Substitutions in a nanobody designed against cytidine deaminase

The starting design is a nanobody of 113 residues, modelled against a cytidine deaminase from Gammaproteobacteria. Every structure and binding effect described here is computed, and none is measured in the laboratory.

Target sequence: MCDHYPALLTVAKQGAENAYAPYSNFPVGAAILMKDGQIIPGCNVENASYGLGLCAERNALTSAAAQGYKPGDIKELVLYIPHKQMFSPCGACRQFMSEFMAAETPVTATNIDGEKKHWTVAELLPDGFLMPE

Starting nanobody: DVQLQASGGGSVQAGGSLRLSCVASQNISSFWTIGWYRQVPGSQRERVALILIDLIDYAGSVEGRFTISRDNAKNSIYLQMNNLKPEDSAVYYCRANKYRSYWGQGTQVTVSS

Structure prediction before any mutation:
Amino acid sequence: MCDHYPALLTVAKQGAENAYAPYSNFPVGAAILMKDGQIIPGCNVENASYGLGLCAERNALTSAAAQGYKPGDIKELVLYIPHKQMFSPCGACRQFMSEFMAAETPVTATNIDGEKKHWTVAELLPDGFLMPE
Amino acid sequence: DVQLQASGGGSVQAGGSLRLSCVASQNISSFWTIGWYRQVPGSQRERVALILIDLIDYAGSVEGRFTISRDNAKNSIYLQMNNLKPEDSAVYYCRANKYRSYWGQGTQVTVSS
């Protein structure tokens, strides 16, 4: 199996360069690999009304949906954090990933120093919310 | 807007070789995914050989037989197909993508037993 992480990291870094983060000064980039080989970038897009802000992960996932991709079409997600701080996806992003990504899908976060944290989607949101019938 | 022109298809006997070419109307060297897909009538288009930034990714069925390459000065992508088998018969499409995908018109490859 080919290791797609280096390509995804490159795109995530490019995503971070486009971030709109005037309130936190904390740009983040994302990249997702689609099953057909396309790579879709994401970046955080903040808003003065903080509830309207969009994390890099959600930005990438919504872009994929707008291009016609369906839940389950994502093979891997990479986050790039151009800072020394390392963080994991926020709760809203974990819920969003659970909606669109299979449980076993790998998620990697890396920082400016190259430190990595790895999860599957299931590890990020165990026993997550599902819409009742 | 990027236009891709695919060529080099044809009919060959099993064991033969073909070289596909795809010329882009503009520079695609910064694109994230560039490569070749193929489609048999009634099936979905499938990955054959891709260049993802600096990585080369082959479908298992063609690895060792096909070689993808690029010439950035000529805005061209190539697929050298060796030891062709009847199951390689398909329409071959080149693709280049960054924020969106651009597809070539396709070139037919037919391999007879």

Residues are numbered sequentially along each chain, without an antibody numbering scheme. The nanobody sits across the target's N-terminal helix and a neighboring strand. In CDR1, W32 rests against target V11, I39 and P41 and hydrogen-bonds to Q14, while T33 bonds to the backbone of target G37. In CDR2, L52 meets target H4 and I39, I53 meets A7, and L55 meets H4 and P6.

Framework Y37 hydrogen-bonds to the backbone of target D36. In CDR3, R95 forms a salt bridge with D36 and hydrogen-bonds to its backbone and to target Q38; N97 lies against Q38, and Y99 against target P41. Each mutant is made from, and compared with, the best design so far, called the parent sequence.

1. I53E is predicted to diminish binding. The CDR2 isoleucine lies against A7 on the target helix, whereas the glutamate mutant cannot be placed on the target with confidence. A carboxylate probably pays a cost for shedding water beside a methyl group that offers it no polar partner.

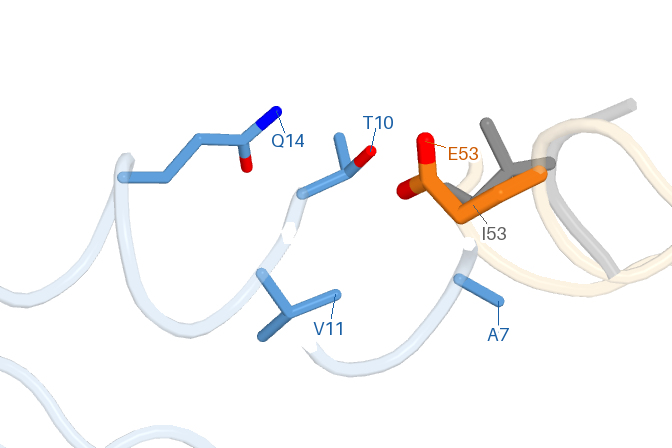
I53E laid onto the parent's pose near target A7, T10, V11 and Q14, with the old side chain gray, the new one orange and target residues blue. Here and below, any dashes link polar atoms that lie close in one sampled model; the text counts only contacts that most of the models share.

2. With Y99S, predicted binding is weaker. The CDR3 tyrosine covers target P41, a favorable pairing of an aromatic ring with proline. The mutant has no reliable binding geometry, plausibly because serine is too short to supply that surface.

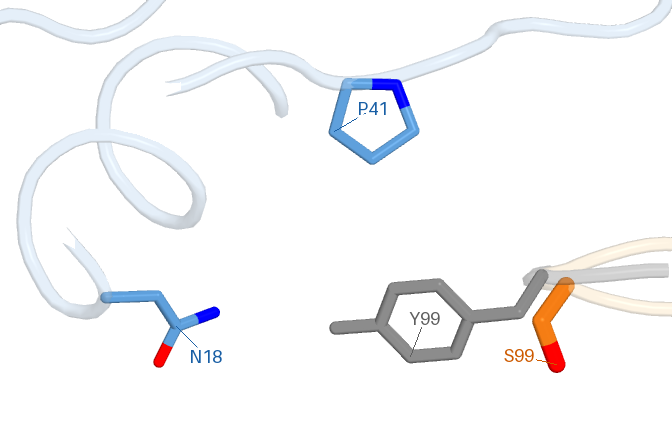
Y99S with target N18 and P41.

3. The R95W mutant is inferior by the score. Tryptophan replaces the CDR3 arginine that makes polar contacts with target D36 and Q38, and the model no longer settles on a dependable complex. The salt bridge is necessarily lost, but the difficulty may instead lie in fitting a broad, rigid ring at this position.

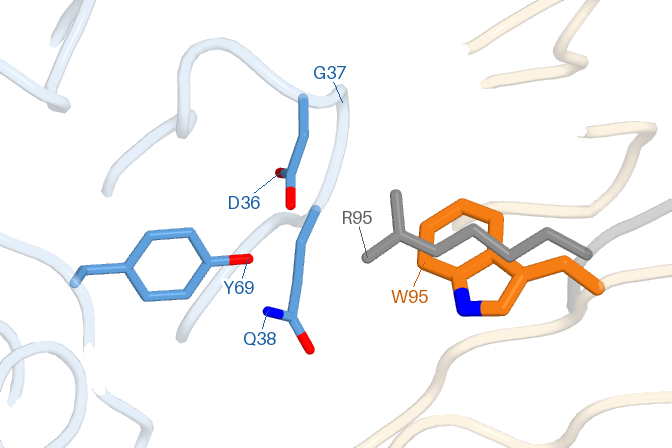
R95W with target D36, G37, Q38 and Y69.

4. Together, D57T, R95Y and K98S are predicted to diminish binding. In the parent, D57 of CDR2 only brushes target C2 and H4, and K98 of CDR3 grazes Q14, Q38 and I39. The mutant's placement is uncertain. Another aromatic ring in place of R95 is a reasonable suspect, although the three effects cannot be separated.

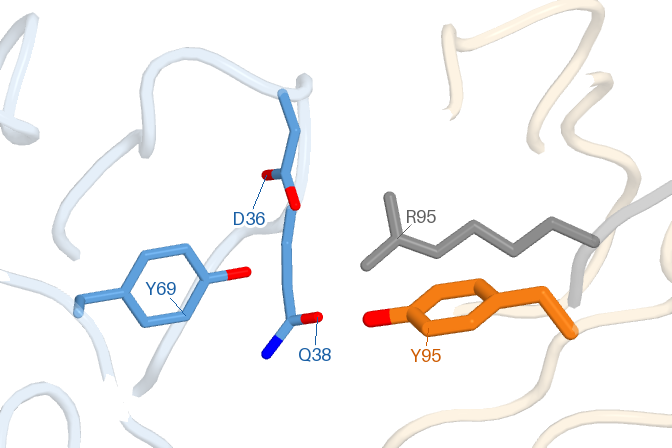
R95Y with target D36, Q38 and Y69.

5. The N97K mutant is predicted to bind more weakly. Asparagine in CDR3 rests against target Q38, but lysine yields no trustworthy pose. Its longer, positively charged side chain may suit this stretch of strand less well than a neutral amide does.

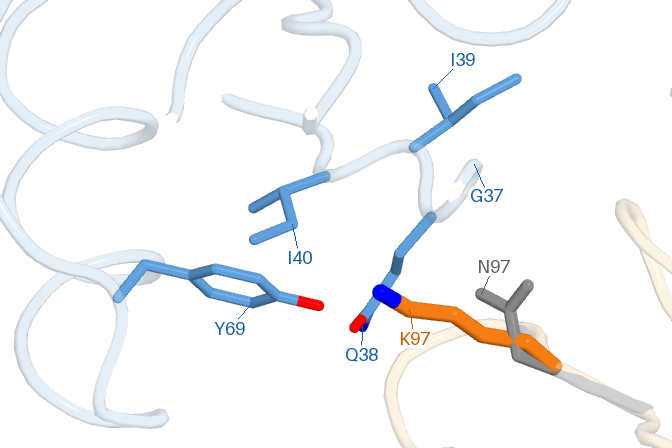
N97K laid onto the parent's pose near target G37, Q38, I39, I40 and Y69.

6. N97Q is predicted to boost binding. Glutamine keeps the contact with target Q38 and adds a hydrogen bond to the backbone of I39; nearby, binder Y99 gains one to target N18. The extra methylene appears to bring the amide within reach of the strand's backbone without introducing a charge. This mutant becomes the parent sequence.

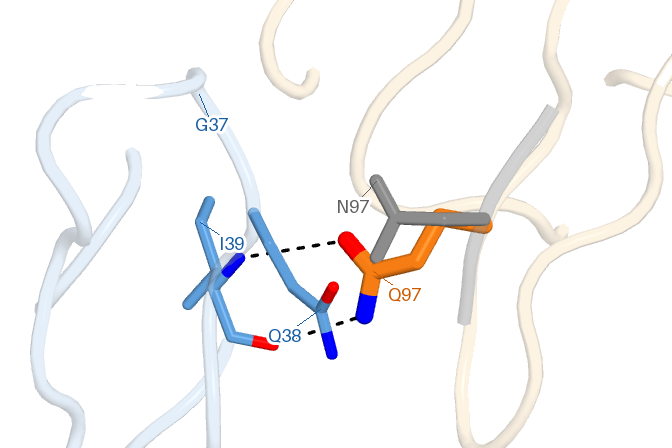
N97Q with target G37, Q38 and I39.

7. With L55V, predicted binding is stronger, and the substitution is carried forward. Leucine presses against target H4, whereas valine makes only light contact with C2, D3, H4 and A7. The contacts alone do not explain the gain, though a shorter side chain may let CDR2 sit more comfortably at the start of the helix.

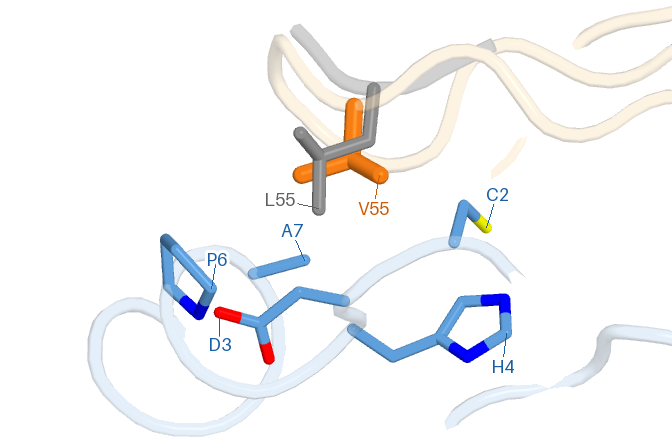
L55V with target C2, D3, H4, P6 and A7.

8. I53P is inferior by the score. Isoleucine now contacts both A7 and T10 of the target, and proline does the same. Elsewhere, binder R95 regains its salt bridge with target D36, while binder D57 loses a hydrogen bond it has formed to target H4. Proline's constrained backbone may shift CDR2 enough to break that bond.

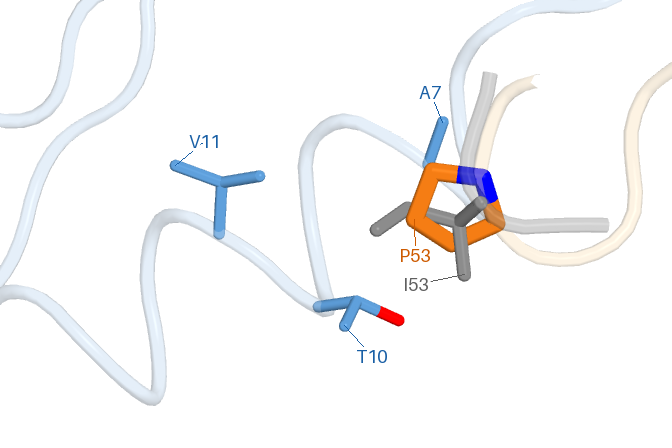
I53P with target A7, T10 and V11.

9. L52M leaves predicted binding about the same. Both CDR2 side chains contact target H4, but methionine exchanges I39 for L33 and G37, and binder R95 gains a salt bridge and a backbone hydrogen bond with target D36. The position seems to accept either hydrophobic residue, and the added polar contacts bring no net benefit. The parent keeps L52.

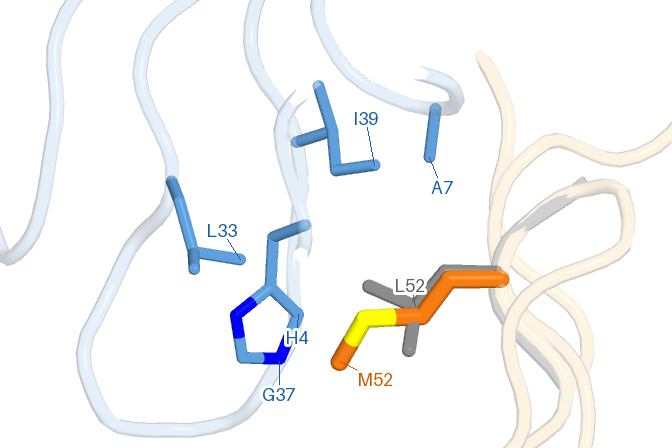
L52M with target H4, A7, L33, G37 and I39.

10. The I53L mutant is predicted to bind more weakly. Leucine touches the same target residues, A7 and T10, and binder R95 gains a hydrogen bond to the backbone of target D36, so the contacts do not account for the decline. Since the two side chains are isomers, shape may matter here: isoleucine branches closer to the backbone.

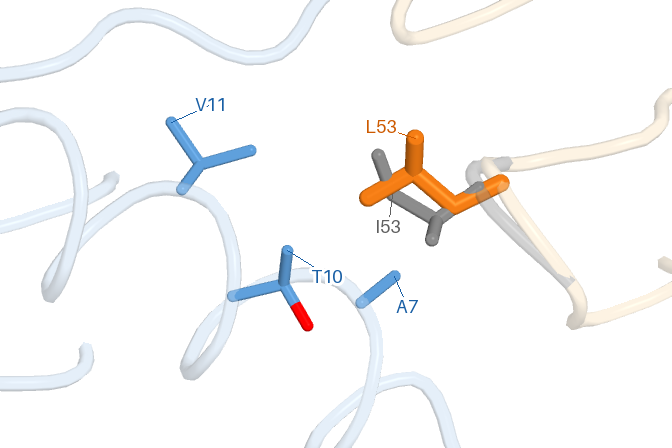
I53L with target A7, T10 and V11.

11. K98S, this time alone, is superior by the score and joins the parent sequence. Lysine merely skims target Q14, and serine merely skims I39. With no substantial contact gained, one possible explanation is that a long, charged side chain at the rim of the interface costs more than it contributes.

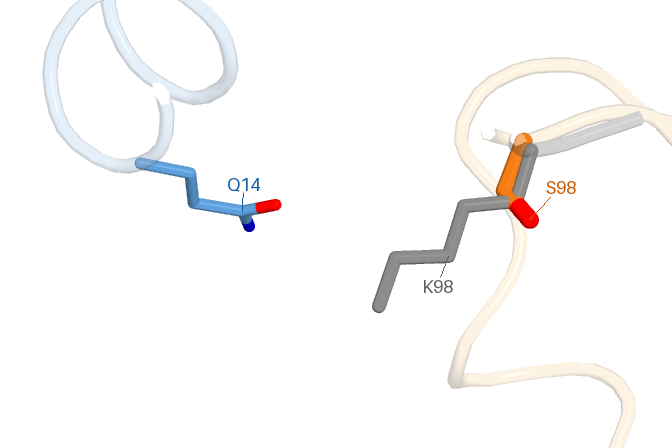
K98S with target Q14.

12. V55I is predicted to diminish binding. Valine's light contacts with target C2, D3, H4 and A7 give way to isoleucine resting on P6. Both leucine and isoleucine thus fare less well than valine, which suggests that this position favors the smaller side chain.

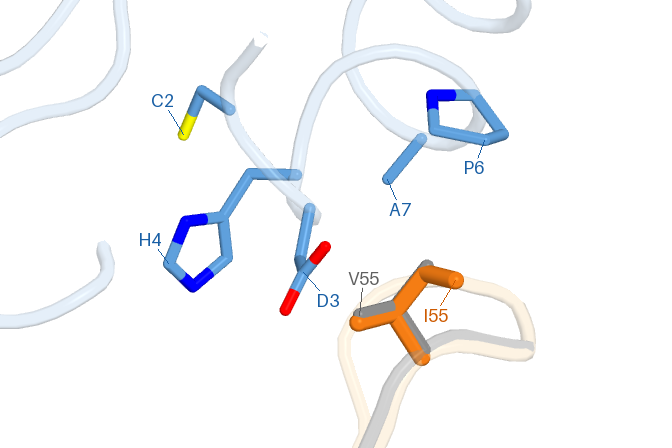
V55I with target C2, D3, H4, P6 and A7.

13. With I56F, R95G and R100L combined, predicted binding is stronger, and all three pass into the parent sequence. CDR2 position 56 only grazes target C2 before and after, and CDR3 position 100 has no lasting target contact in either form. Glycine gives up R95's salt bridge with target D36 and its hydrogen bond to Q38.

Elsewhere, binder L50 comes against target G37, V55 settles on H4 and S101 hydrogen-bonds to Q38, while I53 loses contact with T10. Removing the arginine may make room for this arrangement, consistent with the poor showing of aromatic residues at position 95. No single substitution can be credited, but the salt bridge is dispensable in this combination.

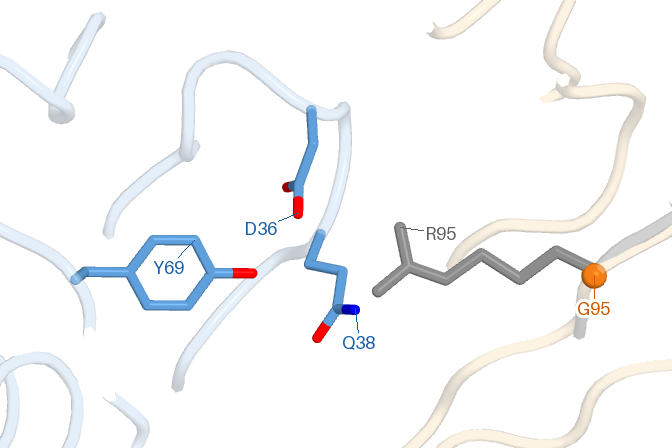
R95G with target D36, Q38 and Y69.

14. The mutant carrying I28T, W32H and Q97N is predicted to bind far more weakly, and its position on the target is unresolved. I28 of CDR1 has no persistent target contact in the parent. Histidine, however, offers much less nonpolar surface than W32 does to target V11, I39 and P41, and may not reach Q14. Asparagine also reverses the substitution that brought the bond to the I39 backbone. Both changes plausibly contribute, in unknown shares.

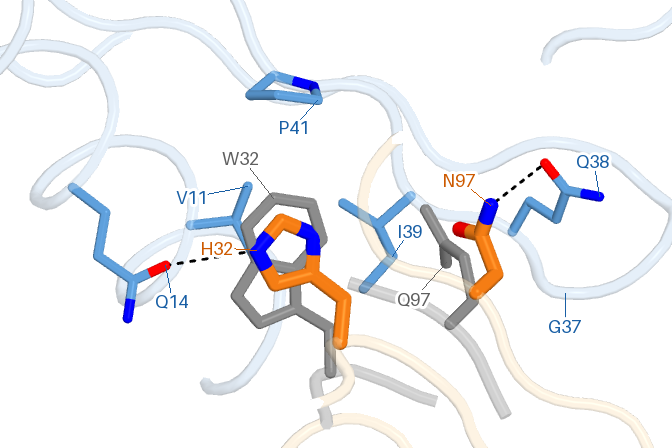
W32H and Q97N with target V11, Q14, G37, Q38, I39 and P41.

15. With L50G, predicted binding is far weaker. The CDR2 leucine covers target G37, and without it no credible complex emerges. Because G37 has no side chain, the binder probably has to fill the space between the chains; glycine may also loosen the nanobody's own structure.

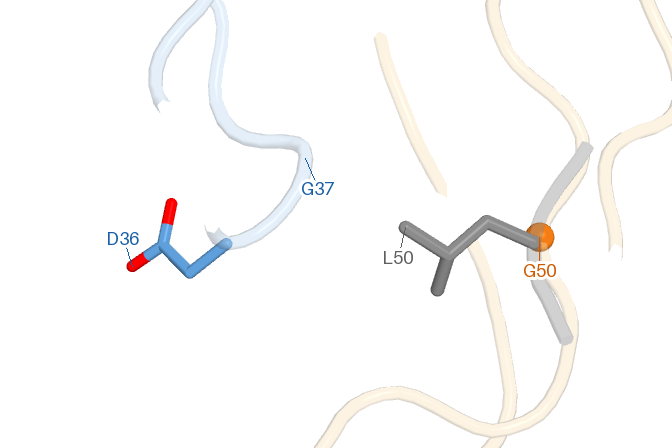
L50G with target D36 and G37.

16. The I53F mutant is inferior by the score. Isoleucine contacts target A7, while phenylalanine spreads over A7, T10 and V11. The wider contact does not explain the decline, but it fits the inference that this part of the helix rewards a particular shape more than added hydrophobic area.

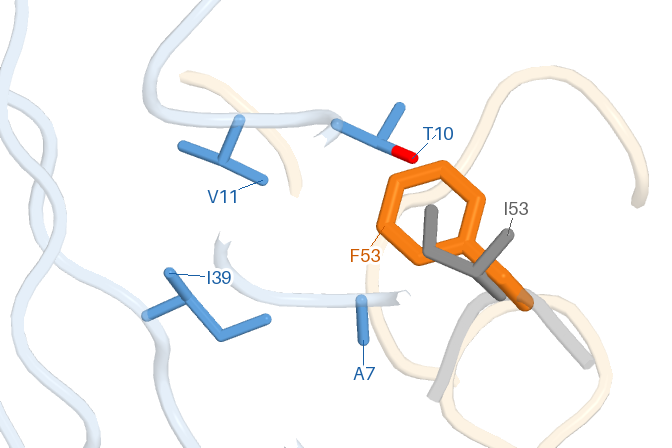
I53F with target A7, T10, V11 and I39.

The best design overall is mutant 13, which carries L55V, I56F, R95G, N97Q, K98S and R100L. It is predicted to bind far more tightly than the starting design, and its interface is modelled with confidence.

Final nanobody: DVQLQASGGGSVQAGGSLRLSCVASQNISSFWTIGWYRQVPGSQRERVALILIDVFDYAGSVEGRFTISRDNAKNSIYLQMNNLKPEDSAVYYCGAQSYLSYWGQGTQVTVSS

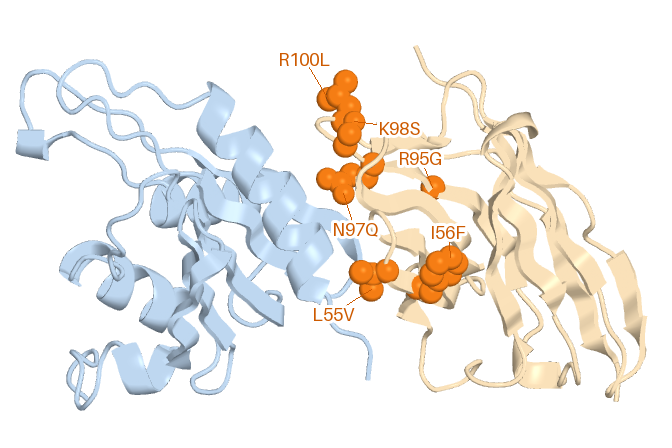
The final complex, with the target pale blue, the binder pale orange and side chains that differ from the start as orange spheres.

Against this target, the predictions favor closely fitted hydrophobic side chains over the helix and strand. On the binder, these are leucine at 50 over target G37, leucine or methionine at 52, isoleucine at 53 against A7, and a compact valine at 55 beside C2 and H4. Large aromatics suit two positions: Y99 covers target P41 and bonds to N18, and W32 spans V11, I39 and P41 and bonds to Q14, although W32 is never varied alone.

The favored polar contacts are mostly neutral. Binder T33, Y37 and Q97 hydrogen-bond to the target backbone at G37, D36 and I39, respectively, while S101 bonds to Q38 and D57 to H4. Of these, only glutamine at 97 is supported by single substitutions. Serine is preferred to lysine at 98, and no salt bridge to D36 is required.

The predictions argue against stripping the side chains at 50 or 99, enlarging V55, replacing I53 with glutamate, proline, leucine or phenylalanine, and placing a bulky aromatic at 95 or lysine at 97. Binder R47 remains close to the like charge of target K75, a possible repulsion that no mutant tests.